The binder covers a patch of an FAD/NAD(P)-binding domain-containing protein from the Patescibacteria group, where the face of a helix lies beside a short strand and a glycine-rich loop. The binder is a nanobody, and its residues are numbered sequentially along the chain, not by an antibody convention.

Target sequence: MLDVAIIGAGAAGLTAALYAKLYQLETICIGDKIGGKLVTAPFIIDYPGIKGISGKDFISTLNAQLTELGVSVMENSVATIAVKEGASTSFTLTTTDQQTYEARAVLLCTGNPNKQSNSRTTRLAKQLNLADKQGLLIINENFMTSRPGIFAAGDCLIYPFSLEQLTTTVASAVQATAYIFEYVKGKHAPIMWGKAAIPRLFVERKSYVIPSGAAEGTCSTDS

Starting nanobody: QVQLQESGGGLVQAGGSLRLTCALSERTISKLSTGWFRQPPGKEREFVASLTGSSGIEHYTDSVKGRFTISRDNAENTLYLQMNSLKTEDTAVYYCAASRVLAAYRLELYQYWGQGTQVTVSS

A model of the two together, with the target as the first chain:
């Protein structure tokens, strides 16, 4: 049983996969195209802290981060998501090539439907009977859709949660993943700043553990 | 199951060019992480180049940047490595590899391997 299955491998999906692994969630990221539409962006000038970078180079760097962490990211298409009701809700994801995955939570990072009835967002929203406005997904403050356990991030979100900007896409993925951690683990996601960031500086694979030190992830930062 | 078959290795003089070919048994190359690795004489297998799924994002080890080009033909289900300006230190057995997951330069994430093809660069 996975903690979360992430649908979509664009900027939002890959960012969520990174954070889910840093939070030590059992995770898979499944998308039609690793890098999504960002791969075709010729030059990005509006990501604060980066002077300028092509979409391909941005995704190349993100792919390197994910492979360092050993996150399972695969290029495939999710055909169906079946809801398993019970004492706790879970989800069965089936790919177009008949592989199945079980998850406690689902994160939709499927992008803007662009009024296309066959878009990934539209197809999955219809299948799951998700609340939407003009095909864009409605979420609460925890990035949860109208269906408990199904979250959404990135350009599939209704305004103002999506501005179709790389920065808001990345931010929504991080926020959604933190709330998924809370949903699955029953506690706030750990704070990654400070001493907790030290293991992320180690590139050695054999001892790759994110420490949850006494100062990290405490409620003392919840002001 | 994915099966891989390398070809195009051989003996070449330094400064020369060679093109390696890897035929895959399944017509799914566009959905796979694919790459080339090499094992120099007496050394461990090392990363050369990779090509990410349908996005086609390329990664290269520093020593081959500007000299080697990874590419593929999705219709023929074939991966290529064009090697230009060859050096004696490029002498190795070259392996193509594939993975159903994002693998980039991480050898241990590659699930399927060819048998290798020898490349020898003489001075």
């Amino acid at each position: 049983m996975l903690d979360v299955a992430i649908i979509g491998a664009g900027a939002a999906g890959l960012t969520a996969a990174l954070y889910a692994k840093l939070y030590q969630l059992e995770t898979i990221c499944i998308g039609d195209k690793i890098g999504g539409k960002l791969v075709t962006a010729p030059f990005i000038i509006d990501y604060p802290g980066i002077k300028g970078i092509s979409g391909k180079d941005f995704i190349s760097t993100l792919n390197a981060q994910l492979t360092e962490l050993g996150v399972s990211v695969m290029e495939n298409s999710v055909a169906t998501i079946a809801v398993k009701e019970g004492a706790s809700t879970s989800f069965t994801l089936t790919t177009t090539d008949q592989q199945t995955y079980e998850a406690r939570a689902v994160l939709l990072c499927t992008g803007n439907p662009n009024k296309q009835s066959n878009s990934r967002t539209t197809r999955l929203a219809k299948q799951l009977n998700l609340a939407d406005k003009q095909g864009l997904l409605i979420i609460n403050e925890n990035f949860m859709t109208s269906r408990p356990g199904i979250f959404a991030a990135g350009d599939c979100l209704i305004y103002p949660f999506s501005l179709e900007q790389l920065t808001t896409t990345v931010a929504s993925a991080v926020q959604a993943t933190a709330y998924i951690f809370e949903y699955v683990k029953g506690k706030h996601a750990p704070i990654m700043w400070g001493k907790a960031a030290i293991p992320r500086l180690f590139v050695e694979r054999k001892s790759y553990v994110i420490p949850s030190g006494a100062a990290e992830g405490t409620c003392s930062t919840d002001s | 199951q994915v099966q891989l078959q390398e070809s195009g290795g051989g003996l070449v003089q330094a400064g020369g060019s060679l093109r390696l070919t890897c035929a895959l048994s399944e017509r799914t190359i566009s959905k796979l992480s694919t790459g080339w690795f090499r094992q120099p004489p007496g050394k461990e297998r090392e990363f050369v180049a990779s090509l990410t799924g349908s996005s086609g994002i390329e990664h290269y080890t520093d020593s081959v940047k500007g000299r080697f080009t990874i590419s593929r033909d999705n219709a023929e289900n074939t991966l290529y490595l064009q090697m230009n300006s060859l050096k004696t230190e490029d002498t190795a057995v070259y392996y193509c590899a594939a993975s159903r997951v994002l693998a980039a330069y991480r050898l241990e994430l590659y699930q399927y391997w060819g048998q290798g093809t020898q490349v020898t660069v003489s001075s």

At the start, the nanobody's CDR2 loop meets target K33, I34, V39, I59, S60 and E75. Its CDR3 loop lies along the target helix from N63 to E68 and reaches I34 and the strand at V73. Each effect below comes from scoring a predicted interface, so structures and outcomes alike are computed, not measured. Edits always refer to the nanobody.

Problem. Step 1 makes G53S in CDR2, with R100W and V101I in CDR3. How does this compare with the starting design?

Solution. It scores far below the start and is set aside. Originally, binder G53 only grazes target E75, while binder R100 and V101 make light contact around target V73 and M74. The variant cannot be placed reliably on the target, so its contacts are unknown. Added bulk near the strand may be the trouble, but no single edit can be blamed.

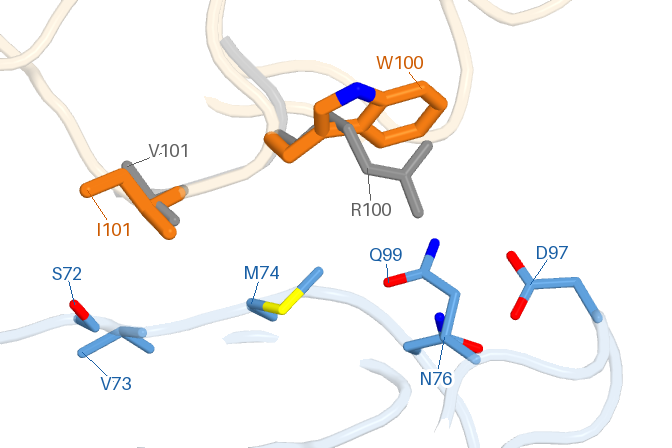
R100W and V101I are shown near target V73, M74 and Q99, with old side chains in gray, new ones in orange and target residues in blue. Dashes in these pictures mark polar contacts in a single prediction; the text goes by what most predictions agree on, which may be fewer bonds.

Problem. Step 2 makes S54F in CDR2 of the starting design. What is the effect?

Solution. Computed binding goes down sharply, and the edit is dropped. Binder S54 hydrogen bonds to target E75 through both its backbone and its side chain. With phenylalanine, the prediction settles on no dependable pose. The likely reason is that a large nonpolar ring replaces a small hydroxyl that suits the neighboring carboxylate.

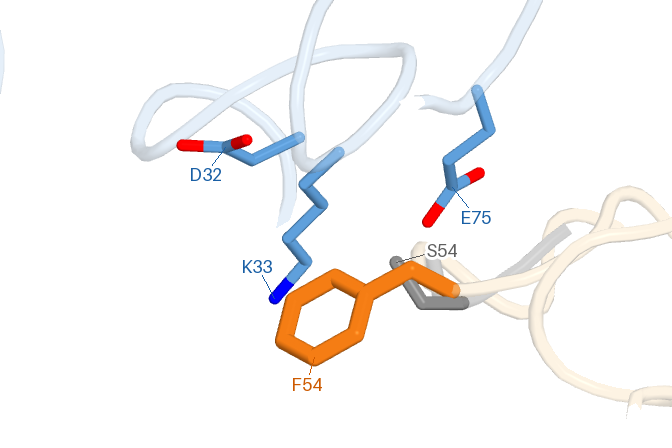
S54F is shown near target D32, K33 and E75, with the variant laid onto the earlier design's pose.

Problem. Step 3 combines K31G in CDR1, G53R in CDR2 and Y105W in CDR3. How does the design fare?

Solution. The combination is computed to be strongly unfavorable, so the start remains the best design so far. Binder K31 and G53 only brush target E75, whereas binder Y105 rests against target A64 and E68 and hydrogen bonds to E68. Tryptophan lacks that hydroxyl, and arginine needs far more room than glycine. Either could matter, but the variant has no trustworthy pose and the edits cannot be separated.

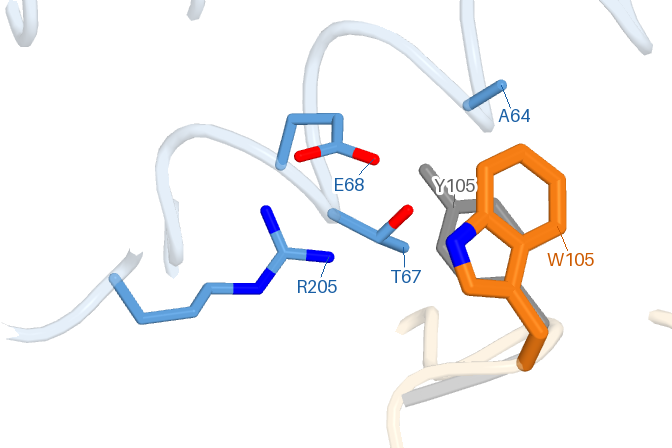
Y105W is shown near target A64, T67 and E68, with the variant laid onto the earlier design's pose.

Problem. Step 4 makes L102N in CDR3. Which way does the prediction move?

Solution. Computed binding goes down steeply, and leucine stays. Binder L102 nestles among target I34, N63, L66, T67 and V73, and its backbone hydrogen bonds to the backbone of V73. The asparagine variant finds no convincing placement. Asparagine is similar in size and could offer the same backbone bond, so the loss probably reflects a polar amide in a largely hydrophobic site.

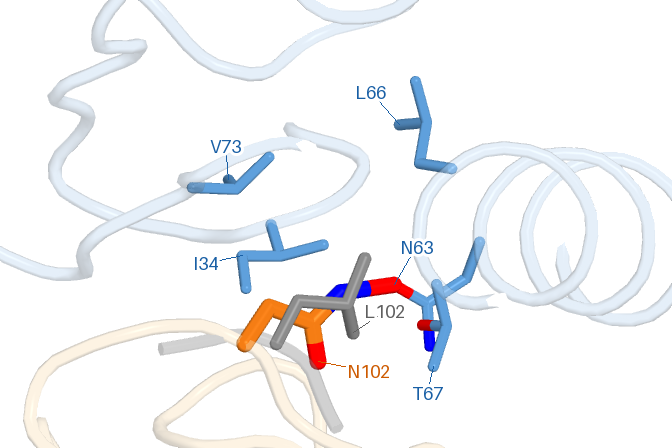
L102N is shown among target I34, N63, L66, T67 and V73.

Problem. Step 5 makes H59V in CDR2. What follows?

Solution. The variant scores about level with the start and is not kept. Binder H59 hydrogen bonds to target S60, which valine merely skims. Binder A104 also loses its packing against target T67. The bond to S60 appears dispensable, perhaps because water can satisfy an exposed hydroxyl equally well.

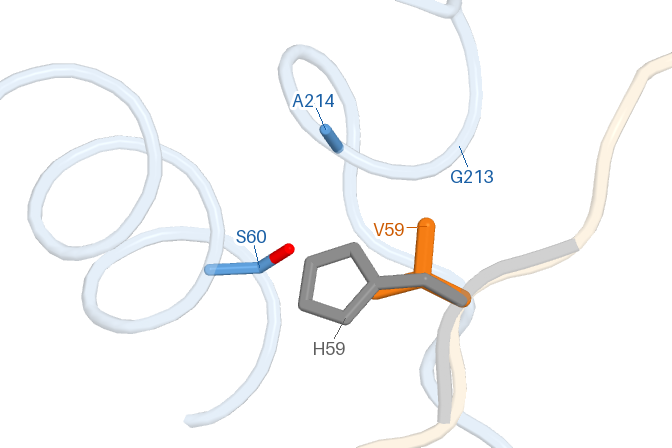
H59V is shown near target S60, with the old binder laid onto the new pose.

Problem. Step 6 makes T52G and S54A in CDR2, along with R100Y in CDR3. Where does it score?

Solution. It scores far below the best design so far, which is still the start. Binder T52 leans on target I34, binder S54 bonds to target E75, and binder R100 lightly touches the target strand. No reliable complex emerges after the edits. Glycine removes the side chain that met I34 and alanine removes the hydroxyl that met E75, both plausible costs, though neither is isolated from R100Y.

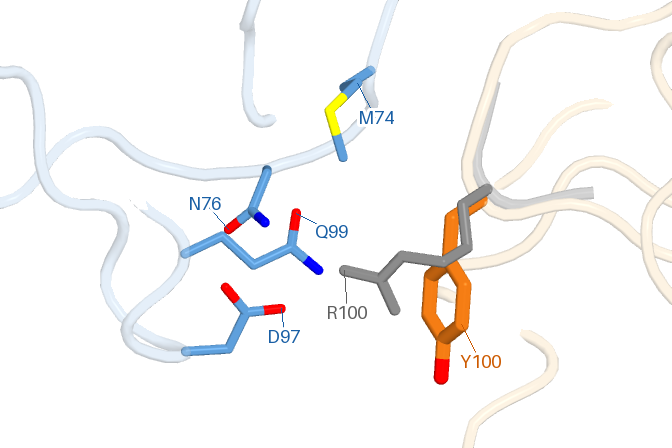
R100Y is shown near target M74, N76, D97 and Q99.

Problem. Step 7 makes R106V in CDR3. What does this do to computed binding?

Solution. Computed binding is essentially unchanged, and the start is retained. Binder R106 hydrogen bonds to the backbone of target T67 and E68 and packs against T67. Valine keeps only the packing, and the pose shifts. Arginine's bonds to the end of this helix therefore seem replaceable.

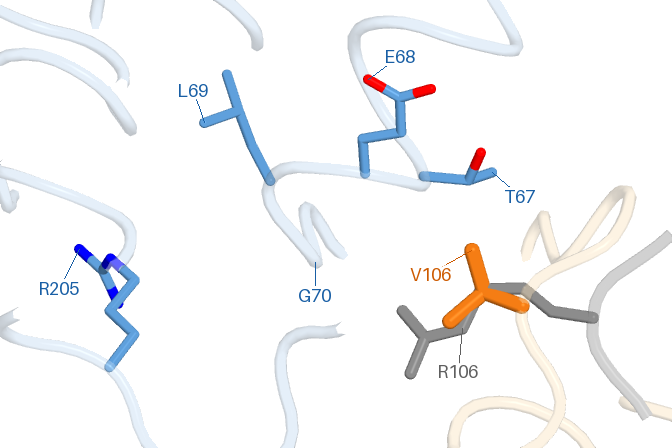
R106V is shown near target T67, E68, L69 and G70.

Problem. Step 8 makes A104L in CDR3. How does it compare with the start?

Solution. It scores above the start and becomes the best design so far. Binder A104 reaches only target T67, but leucine spreads across N63, A64 and T67. These residues share a helix face, where the small A64 plausibly leaves room for a branched nonpolar side chain. The wider coverage appears to outweigh the packing lost between binder L102 and target T67, and between binder Y105 and target E68.

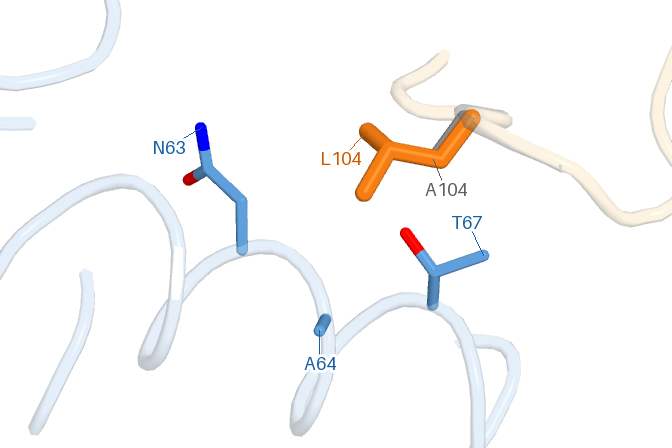
A104L is shown against target N63, A64 and T67, with the old binder laid onto the new pose.

Problem. Step 9 adds S30Q in CDR1 and S55Y in CDR2 to the design carrying L104. What is the result?

Solution. Computed binding goes up, and both edits are carried forward. Binder position 30 just grazes target E75 before and after. Binder S55 packs against target K33 and V39 and hydrogen bonds to the backbone of I34. Tyrosine keeps that packing, extends it to target G36, and bonds to the G36 backbone instead. A flat ring can lie close to a glycine-rich loop, which makes Y55 the likelier contributor, although the pair is only tested together.

The pose also shifts. Binder S54 gains packing against target K33, while binder T52 and L102 lose theirs against target I34.

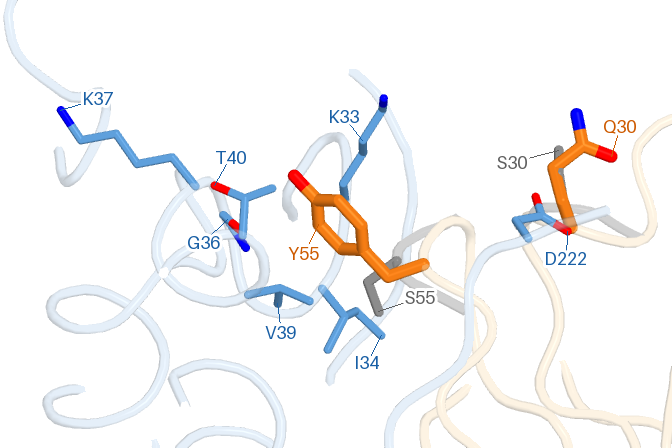
The S55Y and S30Q variant is shown in close-up with target K33, I34, G36 and V39.

Problem. Step 10 makes L109R in CDR3 of the design carrying Q30, Y55 and L104. How does it score?

Solution. It scores about the same and is not adopted at this step. Binder L109 by now has only a faint contact with target T67. Arginine packs against target G70 and hydrogen bonds to the backbone of G70 and V71. Its guanidinium group suits exposed carbonyls, but the cost of shedding water and fixing a flexible side chain may cancel the gain.

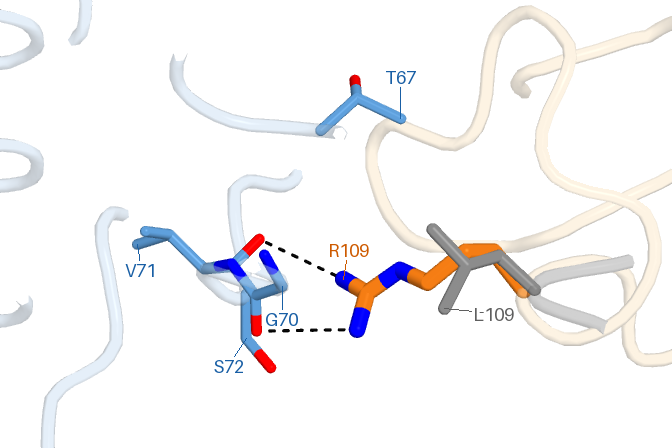
L109R is shown near target T67, G70, V71 and S72.

Problem. Step 11 makes Y55S in CDR2 and L102G in CDR3. What happens?

Solution. The pair is computed to be highly unfavorable and is discarded. Binder Y55 covers target K33, G36 and V39, and binder L102 sits against target N63, L66 and V73. Without them the pose becomes uncertain. Serine at 55 is compatible with a defined pose in earlier designs, so suspicion falls mainly on losing the leucine, in line with step 4. Losing the tyrosine may add to the damage.

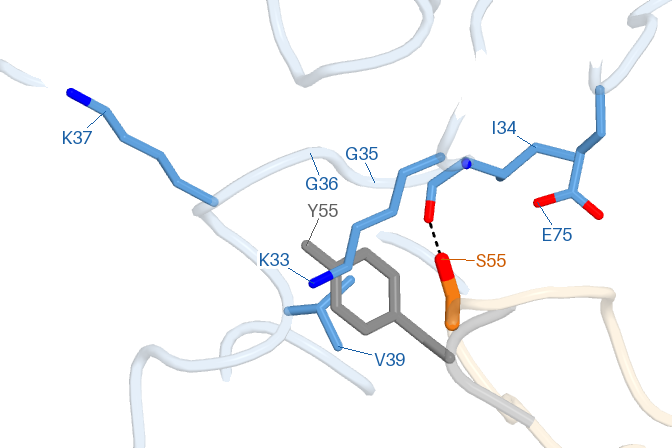
Y55S is shown near target K33, I34, G36 and V39.

Problem. Step 12 makes Q30N in CDR1, with G56N and E58Q in CDR2. What is the computed effect?

Solution. The variant scores below the best design so far, and none of its edits is kept. Binder N30 brushes target E75 as glutamine does. Binder positions 56 and 58 previously have no consistent partner. Now N56 skims target S220 and S223, and Q58 forms a backbone-to-backbone hydrogen bond with target T218, all near the target's C-terminus. These added contacts do not explain the decline.

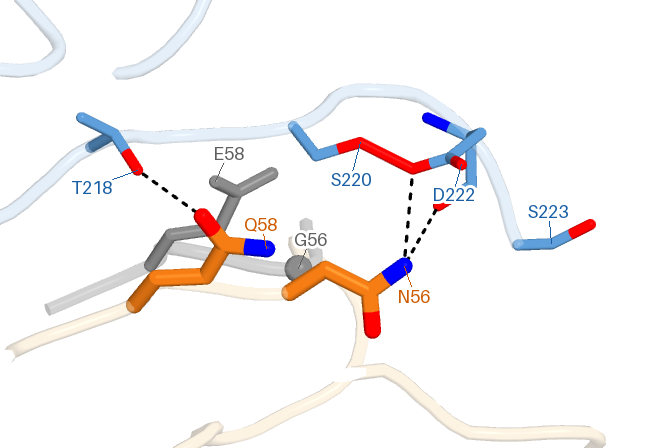
E58Q and G56N are shown near target T218, S220 and S223.

Problem. Step 13 makes G53P in CDR2, with R106H and L109R in CDR3. How does this compare with the best design so far?

Solution. Computed binding goes up, and all three edits are carried forward. Binder G53 hardly reaches target E75, whereas proline packs against both I34 and E75 and may also stiffen the loop. Binder H106 gives up arginine's bonds to the target backbone, instead hydrogen bonding to T67 and packing against T67 and E68. Binder R109, replacing a leucine that scarcely meets the target, lies against T67 and G70 and bonds to the V71 backbone.

As the pose shifts, binder L102 regains target I34 and T67 but leaves L66, and binder I57 meets target K56. Binder S54 loses its backbone bond to target E75, and binder Y105 loses its bond to target E68. Since L109R alone is neutral, the gain presumably needs one or both of the other edits, but credit cannot be assigned further.

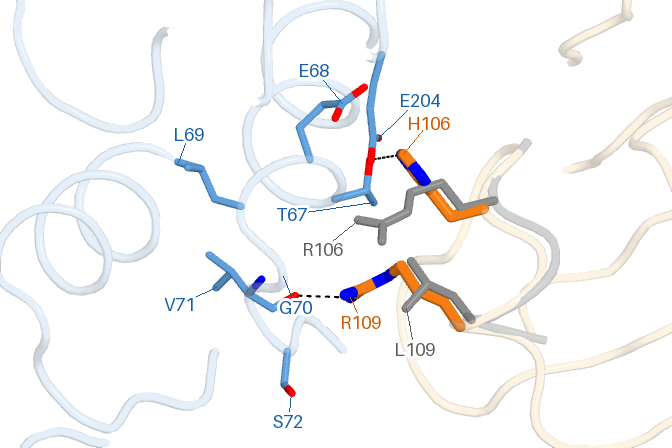
R106H and L109R are shown near target T67, E68, G70 and V71.

Problem. Step 14 makes L104H in CDR3 of the design from step 13. How does it fare?

Solution. The edit is computed to be unfavorable, so leucine remains. Binder L104 spans target N63, A64 and T67, while histidine reaches only T67, as alanine does in the starting design. Size alone is apparently not enough: a flat, polar ring seems to fit this helix face less well than a branched aliphatic group.

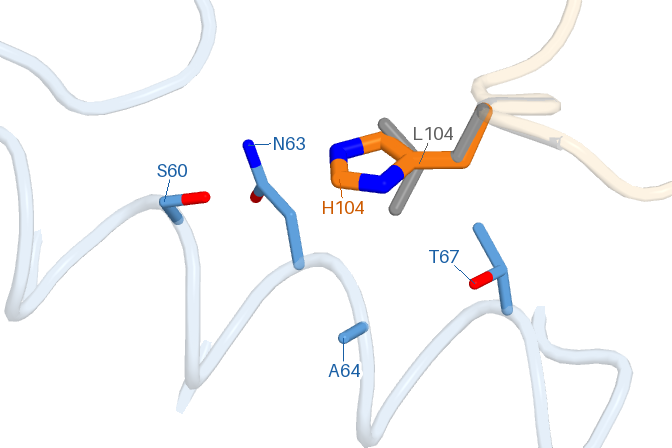
L104H is shown near target N63, A64 and T67.

Problem. Step 15 makes P53R and Y55G in CDR2, with L102F in CDR3. What is the outcome?

Solution. It scores far below the best design so far and is rejected. Binder P53, Y55 and L102 all pack against target I34. Beyond that, P53 meets target E75, Y55 covers the loop around target G36, and L102 meets target N63, T67 and V73. The variant yields no credible pose. Glycine strips away the ring at 55, while arginine and phenylalanine may crowd their sites, but the individual effects are unresolved.

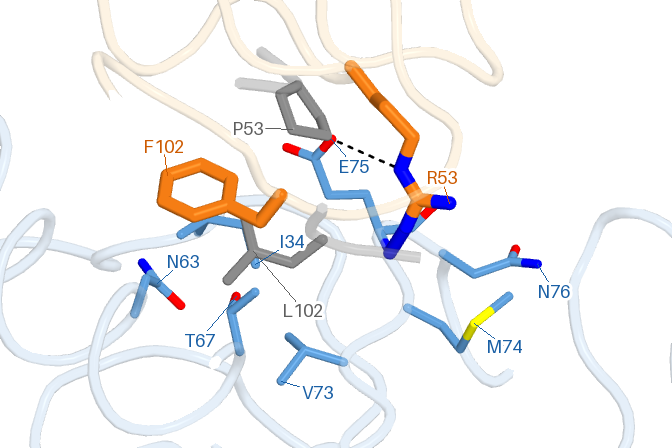
L102F and P53R are shown near target I34, N63, T67, V73 and E75.

The best design overall is the one from step 13, carrying S30Q, G53P, S55Y, A104L, R106H and L109R. It scores far above the start, and its interface is predicted with confidence.

Final nanobody: QVQLQESGGGLVQAGGSLRLTCALSERTIQKLSTGWFRQPPGKEREFVASLTPSYGIEHYTDSVKGRFTISRDNAENTLYLQMNSLKTEDTAVYYCAASRVLALYHLERYQYWGQGTQVTVSS

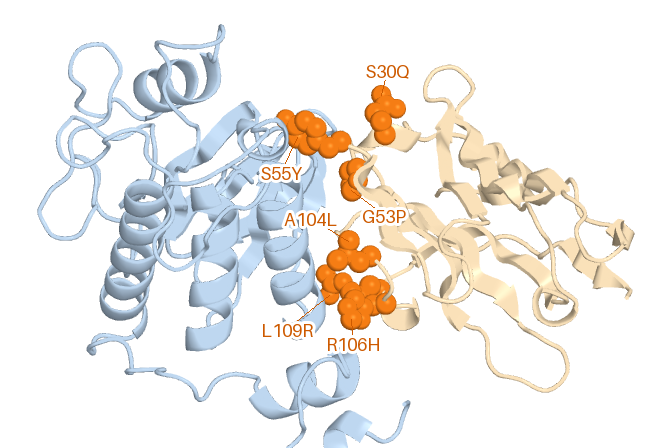
The whole final complex is shown with the target in pale blue, the binder in pale orange and the side chains that differ from the start as orange spheres.

Against this target, the predictions favor leucine at binder position 102, seated between target I34, N63, T67 and V73 with its backbone paired to V73. They favor another leucine at 104, across the target helix at N63, A64 and T67, over alanine or histidine. In CDR2 they favor a small hydrogen-bonding serine at 54 beside target E75. With less certainty, because these edits arrive with others, they favor proline at 53 against target I34 and tyrosine at 55 along the loop at G36.

The edge of the site looks more tolerant. Binder H106 and R109 offer polar groups to target T67 and V71 in the best design, yet single edits at 59, 106 and 109 trade hydrogen bonds with little computed effect. The predictions argue most clearly against a polar amide at 102, a bulky nonpolar ring at 54 and histidine at 104. Variants with arginine at 53, an aromatic residue at 100, or glycine or phenylalanine at 102 also score poorly, though each carries other edits that may share the blame.